# Reshaping a minibinder against a DUF3386 protein

The target is a DUF3386 domain-containing protein from Cyanobacteriota.

Target sequence: MTEQTSARDLFKTAYENRYTWDENFPGYSADVQLTQGNEVYTGRIRINRDLSVEVTGIEDEKVQESVYTQLRDIVTHRKRSQFEQSHGKNEFSLGKLDDSGAVEILVKGDAMGSNYKVRGTEICQVSRVMGRMAFVIDTHDSLDTGGGYVASRYDAVFRNPQTNEVIKVLKFQDFYEKFGDYYVMTKQTVEDYQQQERIKTEFNFSNIKLLEAVAV

Starting binder sequence: SRFFDLLARIVLIFSSFDFDDIDPELARLLDKLFSSEEGDEEPLDELLDYLRRNPKEYSYLYRILNRFRK

Computed backbone of the complex, before any changes:
């Protein structure tokens, strides 16, 4: 067993252990409330069986687009993707084991290159340097759905790679509940730290209903 | 800043994508954008044009990122 094969298998196991919706996921609808400071906005959302996203009932265009963006992010993380389609061409090697028990997975493929950490059977870090920005996304807690894990508390730290100065920190806390056979996000809080300012945004999804399968 | 909000948004969108598997032209355009200076509008405009020309794959990305154009 080569180091690359061992690194590849470790990463593949963690990648495939992510919670994703299967081909029978029917989509869902919900009420949404976005809170930012003293501002509260409400509307409706729908994720269709084909994973297309609809947001309605929010009069403010910027807020409607923020909710749309949030839902697209959910879809991207919950959409099922085969390891070979996403990472099949990449080369993997092991890096250092850190004090928390996470091992670095170094990826070589095209010019973009990401690095990961795996702890147990979960991807707990993604990092990359892209031009004048370096980022690290760390997952601190996750929910075991029984059919895979979903990150529940994580942050993104953005730095200038030349000076190491922190540009921005985003802190996330996600909440999921089971509806029928599927887990769906019910709440997310985001804290955005820039300079000395903290902005907190909260998304709440209520009246969640799985869409009906095609009539039989 | 608005510029760094744009870059952070792209990172978050692609956090579940491995950039290693994206179309090489998209990868080049993203690298150009991330290497550009705040206030240079050309890299975002080129990226948006690419996304618009590839609507089957990227119409949602165009919608999200077009908000940052001046």
């Amino acid at each position: 067993m080569t180091e690359q094969t061992s690194a590849r298998d470790l990463f593949k196991t963690a990648y495939e252990n992510r919670y994703t919706w299967d081909e029978n996921f029917p989509g869902y609808s919900a009420d949404v409330q976005l809170t930012q400071g003293n501002e509260v906005y409400t509307g409706r959302i729908r994720i269709n069986r084909d994973l297309s996203v609809e947001v309605t009932g929010i009069e403010d265009e910027k807020v409607q687009e923020s909710v749309y963006t949030q839902l697209r992010d959910i879809v991207t993380h919950r959409k099922r993707s085969q390891f070979e389609q996403s990472h099949g061409k990449n080369e993997f090697s092991l890096g250092k084991l850190d004090d928390s028990g996470a091992v670095e997975i170094l990826v070589k493929g095209d010019a973009m290159g990401s690095n990961y950490k795996v702890r147990g059977t979960e991807i707990c870090q993604v990092s990359r340097v892209m031009g004048r920005m370096a980022f690290v996304i760390d997952t601190h807690d996750s929910l075991d759905t029984g059919g895979g894990y979903v990150a529940s508390r994580y942050d993104a730290v953005f730095r200038n790679p030349q000076t190491n100065e922190v540009i921005k920190v985003l802190k996330f806390q996600d909440f999921y509940e089971k509806f029928g056979d599927y887990y769906v996000m019910t709440k997310q809080t985001v804290e955005d730290y820039q300079q000395q300012e903290r902005i907190k945004t909260e998304f709440n999804f209520s009246n969640i209903k799985l869409l009906e399968a095609v009539a039989v | 800043s608005r510029f760094f909000d744009l870059l952070a948004r792209i990172v978050l969108i692609f956090s579940s994508f491995d950039f290693d598997d994206i179309d090489p032209e998209l990868a080049r355009l993203l690298d150009k954008l991330f290497s550009s200076e705040e206030g240079d509008e050309e890299p975002l405009d080129e990226l948006l044009d690419y996304l618009r020309r590839n609507p089957k794959e990227y119409s949602y990305l165009y919608r999200i990122l077009n908000r940052f154009r001046k």

All structures and outcomes here are computed rather than measured, so read every effect on binding as a prediction.

## Step 1

S15A, D31N and R67F likely make a better binder than the starting baseline. F67 extends arginine's contact with target E65 to E61 and K62, plausibly laying its ring against their aliphatic stems. A15 gives up a hydrogen bond to target H77 and sits at the edge of the target's hydrophobic V126, F135 and I137, while N31 stays peripheral. No swap can be credited alone, and all three enter the baseline.

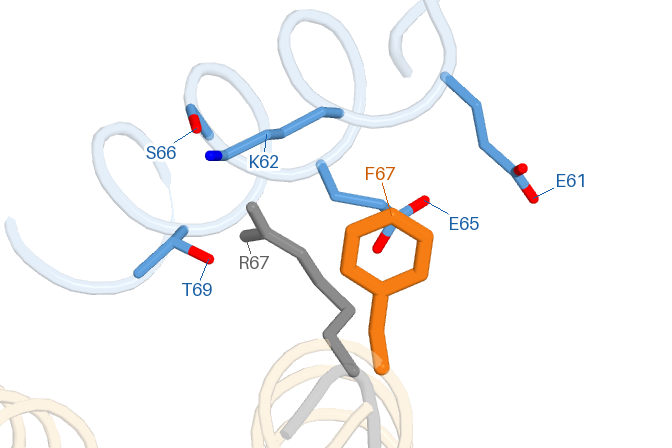
R67F, with the old side chain gray and the new one orange, beside target E61, K62 and E65 in blue. Here and below, any dashes link polar atoms that lie close in one sampled model; the text counts only contacts that most of the models share.

## Step 2

Carrying F4I, L30I and Y60Q, the binder is predicted to attach about as firmly as the baseline. I4 trades target F158 for K168, and I30 still meets target M112. Q60 replaces packing against target Y68 and R72 with a hydrogen bond to R72, which may compensate for the missing ring. The baseline stands.

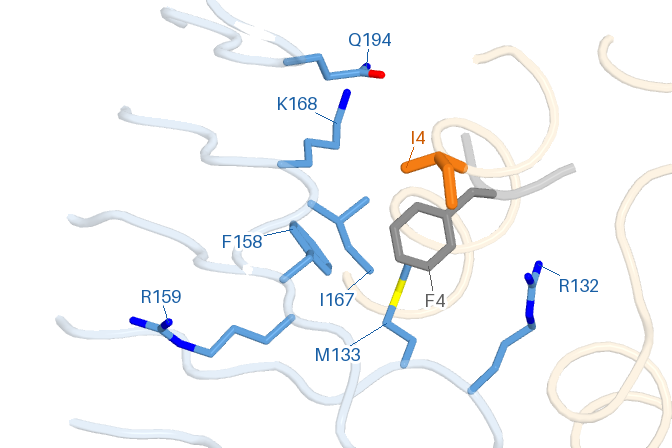
F4I near target M133, F158, I167 and K168.

## Step 3

D20N, A27K and I64G mark a large predicted regression from the baseline. Neutral N20 loses the salt bridge to target R128 and hydrogen bonds to target S114 and Y116. G64 removes a side chain resting on target Y68, T69 and R72, and may also loosen its own helix. A new salt bridge from K27 to target D110 is apparently too little in return.

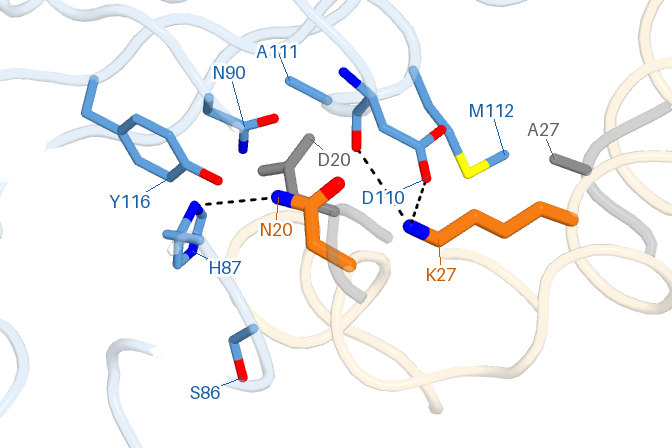
D20N and A27K near target H87, D110 and M112.

## Step 4

In this binder, D5F and R63K sharply reduce predicted binding. K63 preserves both the salt bridge to target E65 and the contact with target Y68. F5, however, loses the salt bridge to target K168 and finds no lasting partner, making it the likelier culprit.

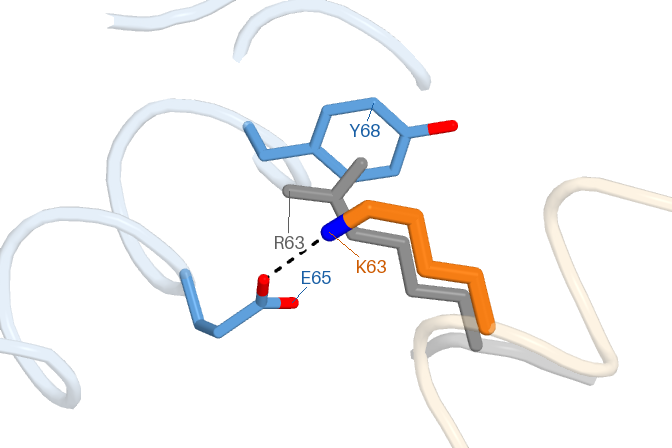
R63K beside target E65 and Y68.

## Step 5

Under A8F and L30K, predicted binding is impaired. The bulky F8 spreads from target F158 onto M133, I167 and K168, while the binder shifts and its F4 loses its packing, suggesting that the rings compete for space. K30 leaves target M112 and brings a positive charge near target R128, a probable repulsion.

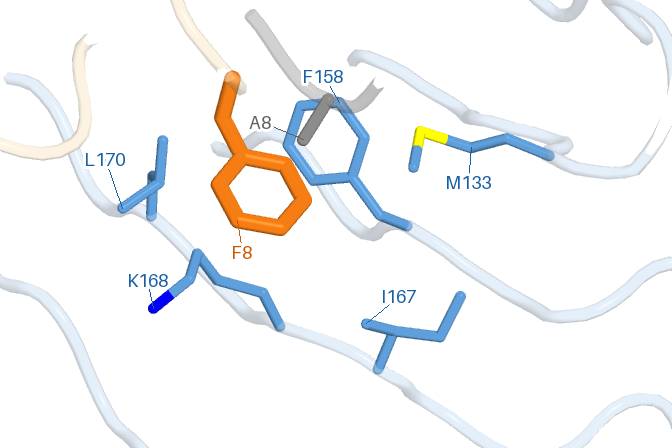
A8F among target M133, F158, I167 and K168.

## Step 6

With L7V, V11I and R63L, binding is probably far looser than the baseline's. V7 keeps target M133, and I11 adds target M130 to F135 and F158, although these beta-branched residues may suit a helix poorly. L63 still lies against target Y68 but cannot form the salt bridge to target E65, a plausible cost.

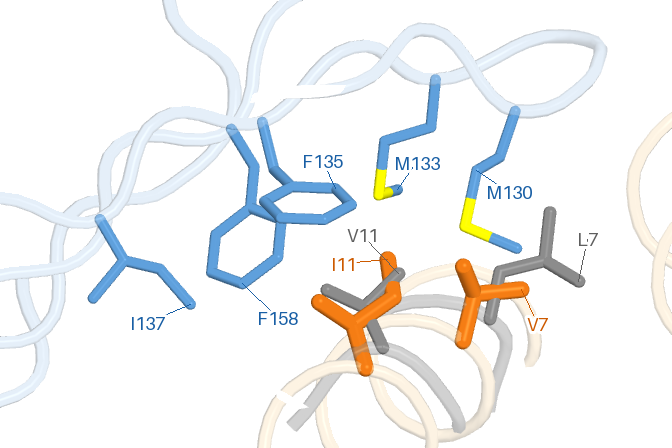
V11I and L7V near target M130, M133, F135 and F158.

## Step 7

E37K and Y60I likely make a poorer binder than the baseline. The binder's loop residue 37 only grazes target R132 with either charge. I60 holds target R72 but loses target Y68. Since glutamine also loses that contact in step 2 with no net penalty, the contacts do not fully explain the decline.

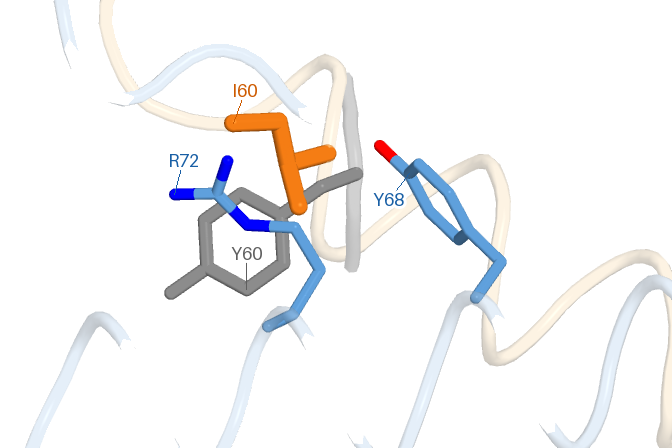
Y60I beside target Y68 and R72.

## Step 8

Carrying D5Q, R63M and F68H, the binder is expected to attach much less firmly. Q5 reduces the salt bridge with target K168 to a hydrogen bond, and M63 reduces the one with target E65 to simple packing. H68 lets go of target E65. Neutral side chains thus reach the old salt-bridge partners, but seem unable to substitute for the charges.

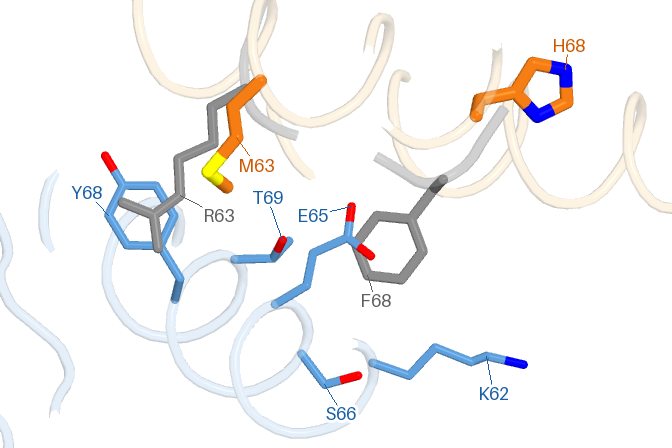
R63M and F68H near target E65 and Y68.

## Step 9

I64W and F67M register as a large predicted regression. M67 retains the contacts with target E61, K62 and E65. W64 loses isoleucine's seat on target Y68, T69 and R72 and merely brushes the surface. Taken with the glycine in step 3, this suggests a site that fits a medium-sized side chain.

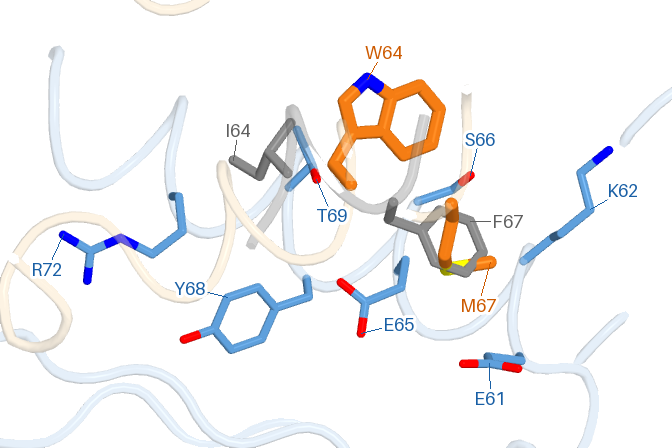
F67M and I64W along target E61, K62, E65, Y68, T69 and R72.

## Step 10

In this binder, D5L, S35A and F68Y greatly reduce modelled binding. L5 forfeits the salt bridge to target K168, and the binder's new Y68 no longer rests on target E65. A35, like serine, only skims target G131 and R132, so the other two swaps are the stronger suspects.

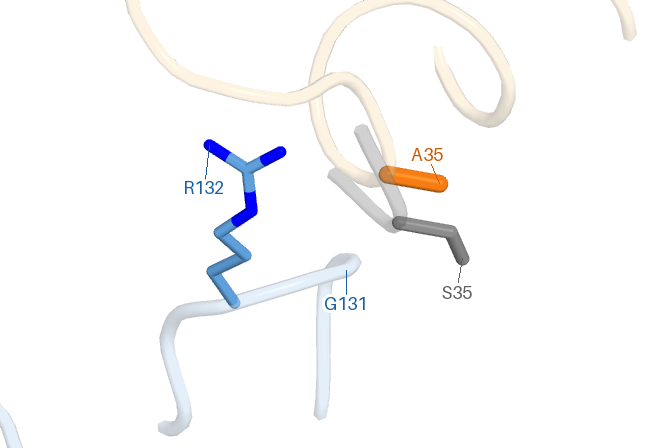
S35A beside target G131 and R132.

## Step 11

Under F19Y, L30Q and F67L, predicted binding is severely impaired. The variant has no reliable modelled placement, so its contacts are unknown. In the baseline, F19 nestles among target M112, R128, M130 and F135, and L30 touches target M112. Adding polar groups to this largely greasy patch may be costly, as may losing the binder's ring at 67.

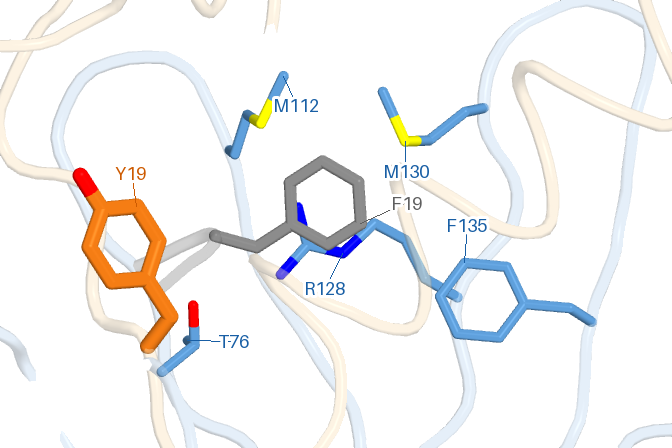
F19Y, with the variant overlaid on the earlier design's pose, near target M112, R128, M130 and F135.

## Step 12

With D5L, L12D and Y60D, binding is probably far looser than the baseline's. D12 abandons the target's hydrophobic F158, L170 and F172 and lies near target D73, which should repel it. The binder shifts, and L5 meets target L170 and F172 in place of the bridge to K168. D60 pairs with target R72 without rescuing the design.

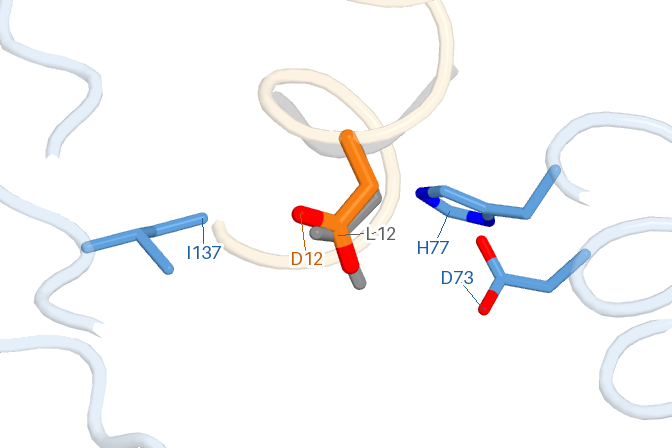
L12D, with the old binder overlaid on the new pose, near target D73, H77 and I137.

## Step 13

F4I, F17P and S59D likely make a better binder than the baseline. Whereas F17 hardly reaches target H77, P17 fits against target Y15, R18 and Y116 and makes a backbone hydrogen bond to target H87. Its rigid ring may also steady the start of the binder's second helix. I4 keeps only target I167, and position 59 stays off the interface, so proline is the likeliest contributor, though it is not tested alone. All three swaps join the baseline.

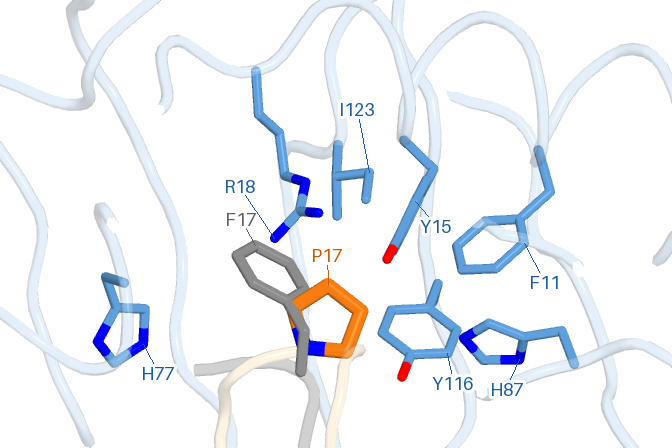
F17P among target Y15, R18, H87 and Y116.

## Step 14

Carrying F14I and F34A, the binder is predicted to attach more firmly. I14 keeps the backbone hydrogen bond to target R128 and adds packing against target M130 and F135. A34 still touches target M130 and M133, though it loses a backbone hydrogen bond to target R132. Smaller side chains may let these hydrophobic surfaces settle together. Both swaps are carried forward.

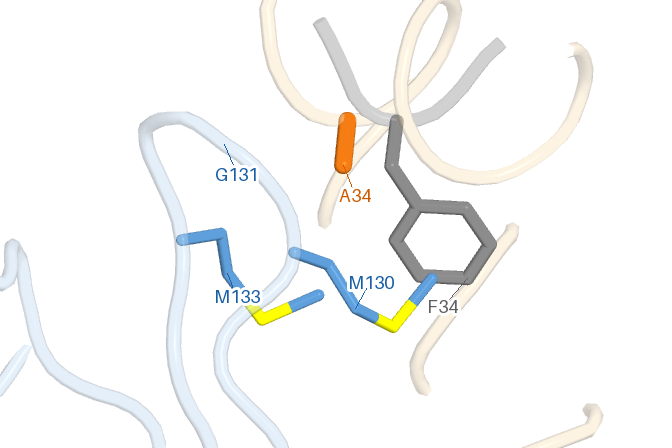
F34A beside target M130, G131 and M133.

## Step 15

D5T and I13V amount to a large predicted regression from the new baseline. V13 gains contact with target D73 and a backbone hydrogen bond to target T76. The short, neutral T5 scarcely reaches target K168, again pointing to the lost salt bridge, although binder L12 also loses target D73 and H77.

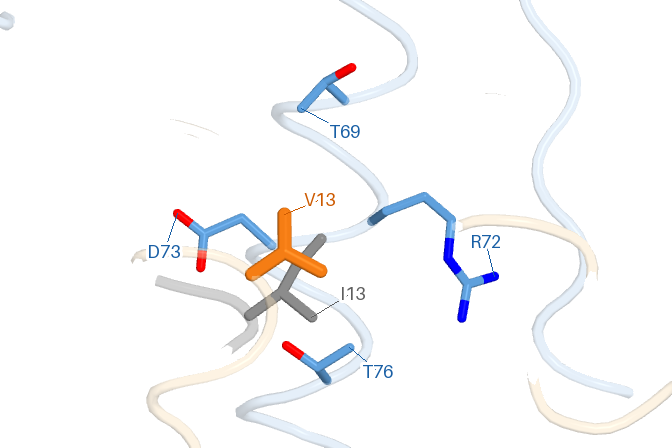
I13V near target R72, D73 and T76.

## Step 16

In this binder, Y60W and F67Y reduce predicted binding. Y67 keeps phenylalanine's contacts and adds a hydrogen bond to the backbone of target K62. W60 retains target R72 but loses target Y68. Like isoleucine in step 7, it gains no polar bond in exchange, which may explain the decline.

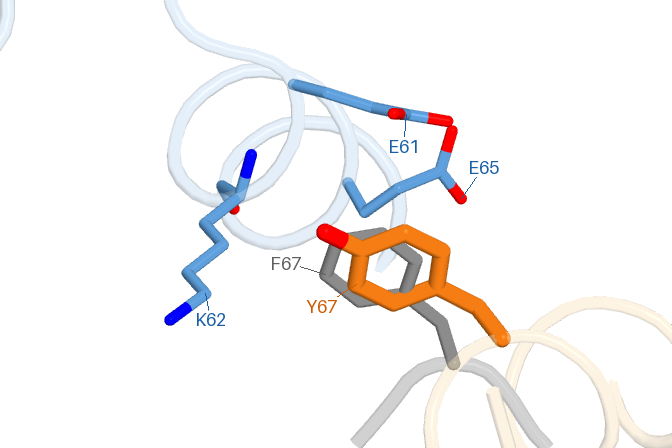
F67Y beside target E61, K62 and E65.

## Step 17

Under I14W and F68K, predicted binding is heavily impaired. W14 keeps the backbone hydrogen bond to target R128 but leaves target M130 and F135 for M112, suggesting that large rings fit here less well than isoleucine. K68 makes no lasting contact with target E65, despite their opposite charges. Neither swap is kept.

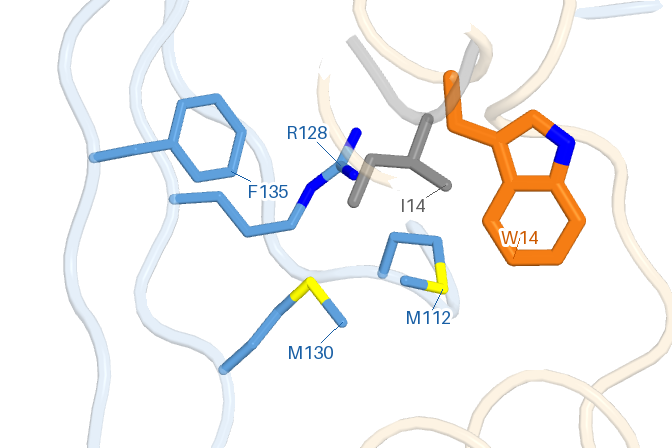
I14W near target M112, R128, M130 and F135.

## What the target wants

The best design is the baseline from step 14, predicted to bind far better than the start, with a confidently modelled interface. It carries F4I, F14I, S15A, F17P, D31N, F34A, S59D and R67F.

Final binder sequence: SRFIDLLARIVLIIASPDFDDIDPELARLLNKLASSEEGDEEPLDELLDYLRRNPKEYDYLYRILNFFRK

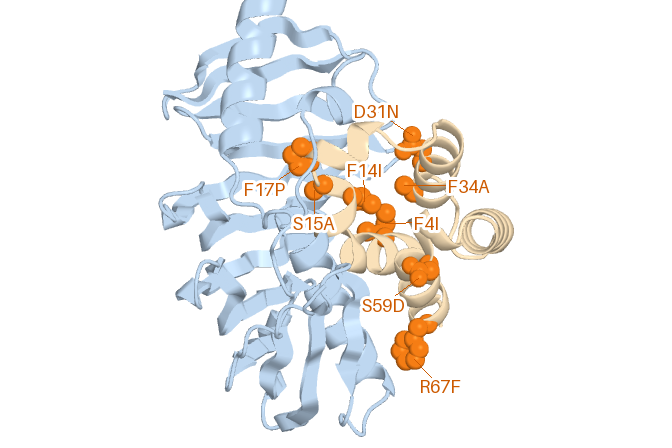
The final complex, with the target pale blue, the binder pale orange and side chains that differ from the start as orange spheres.

Because swaps always come in groups, each position's role is an inference. The predictions favor compact hydrophobic residues on the binder's first helix: A8, V11, I14 and A15 cover target M130, F135, I137 and F158, while L12 reaches target Y154 and F172. Nearby, they favor P17 against target Y15 and Y116, nonpolar F19 and L30 on target M112, and a small A34. On the binder's last helix, they favor a medium aliphatic residue at 64 and phenylalanine at 67 and 68. Tyrosine suits position 60, where glutamine also appears tolerable.

Around this packing, the predictions favor paired charges: binder D5 with target K168, binder D20 with target R128, and binder R63 with target E65. Every variant that neutralizes one of these binder residues fares far worse. The predictions also discourage large rings at binder positions 8, 14 and 64, glycine at 64, an acid at 12 and a positive charge at 30.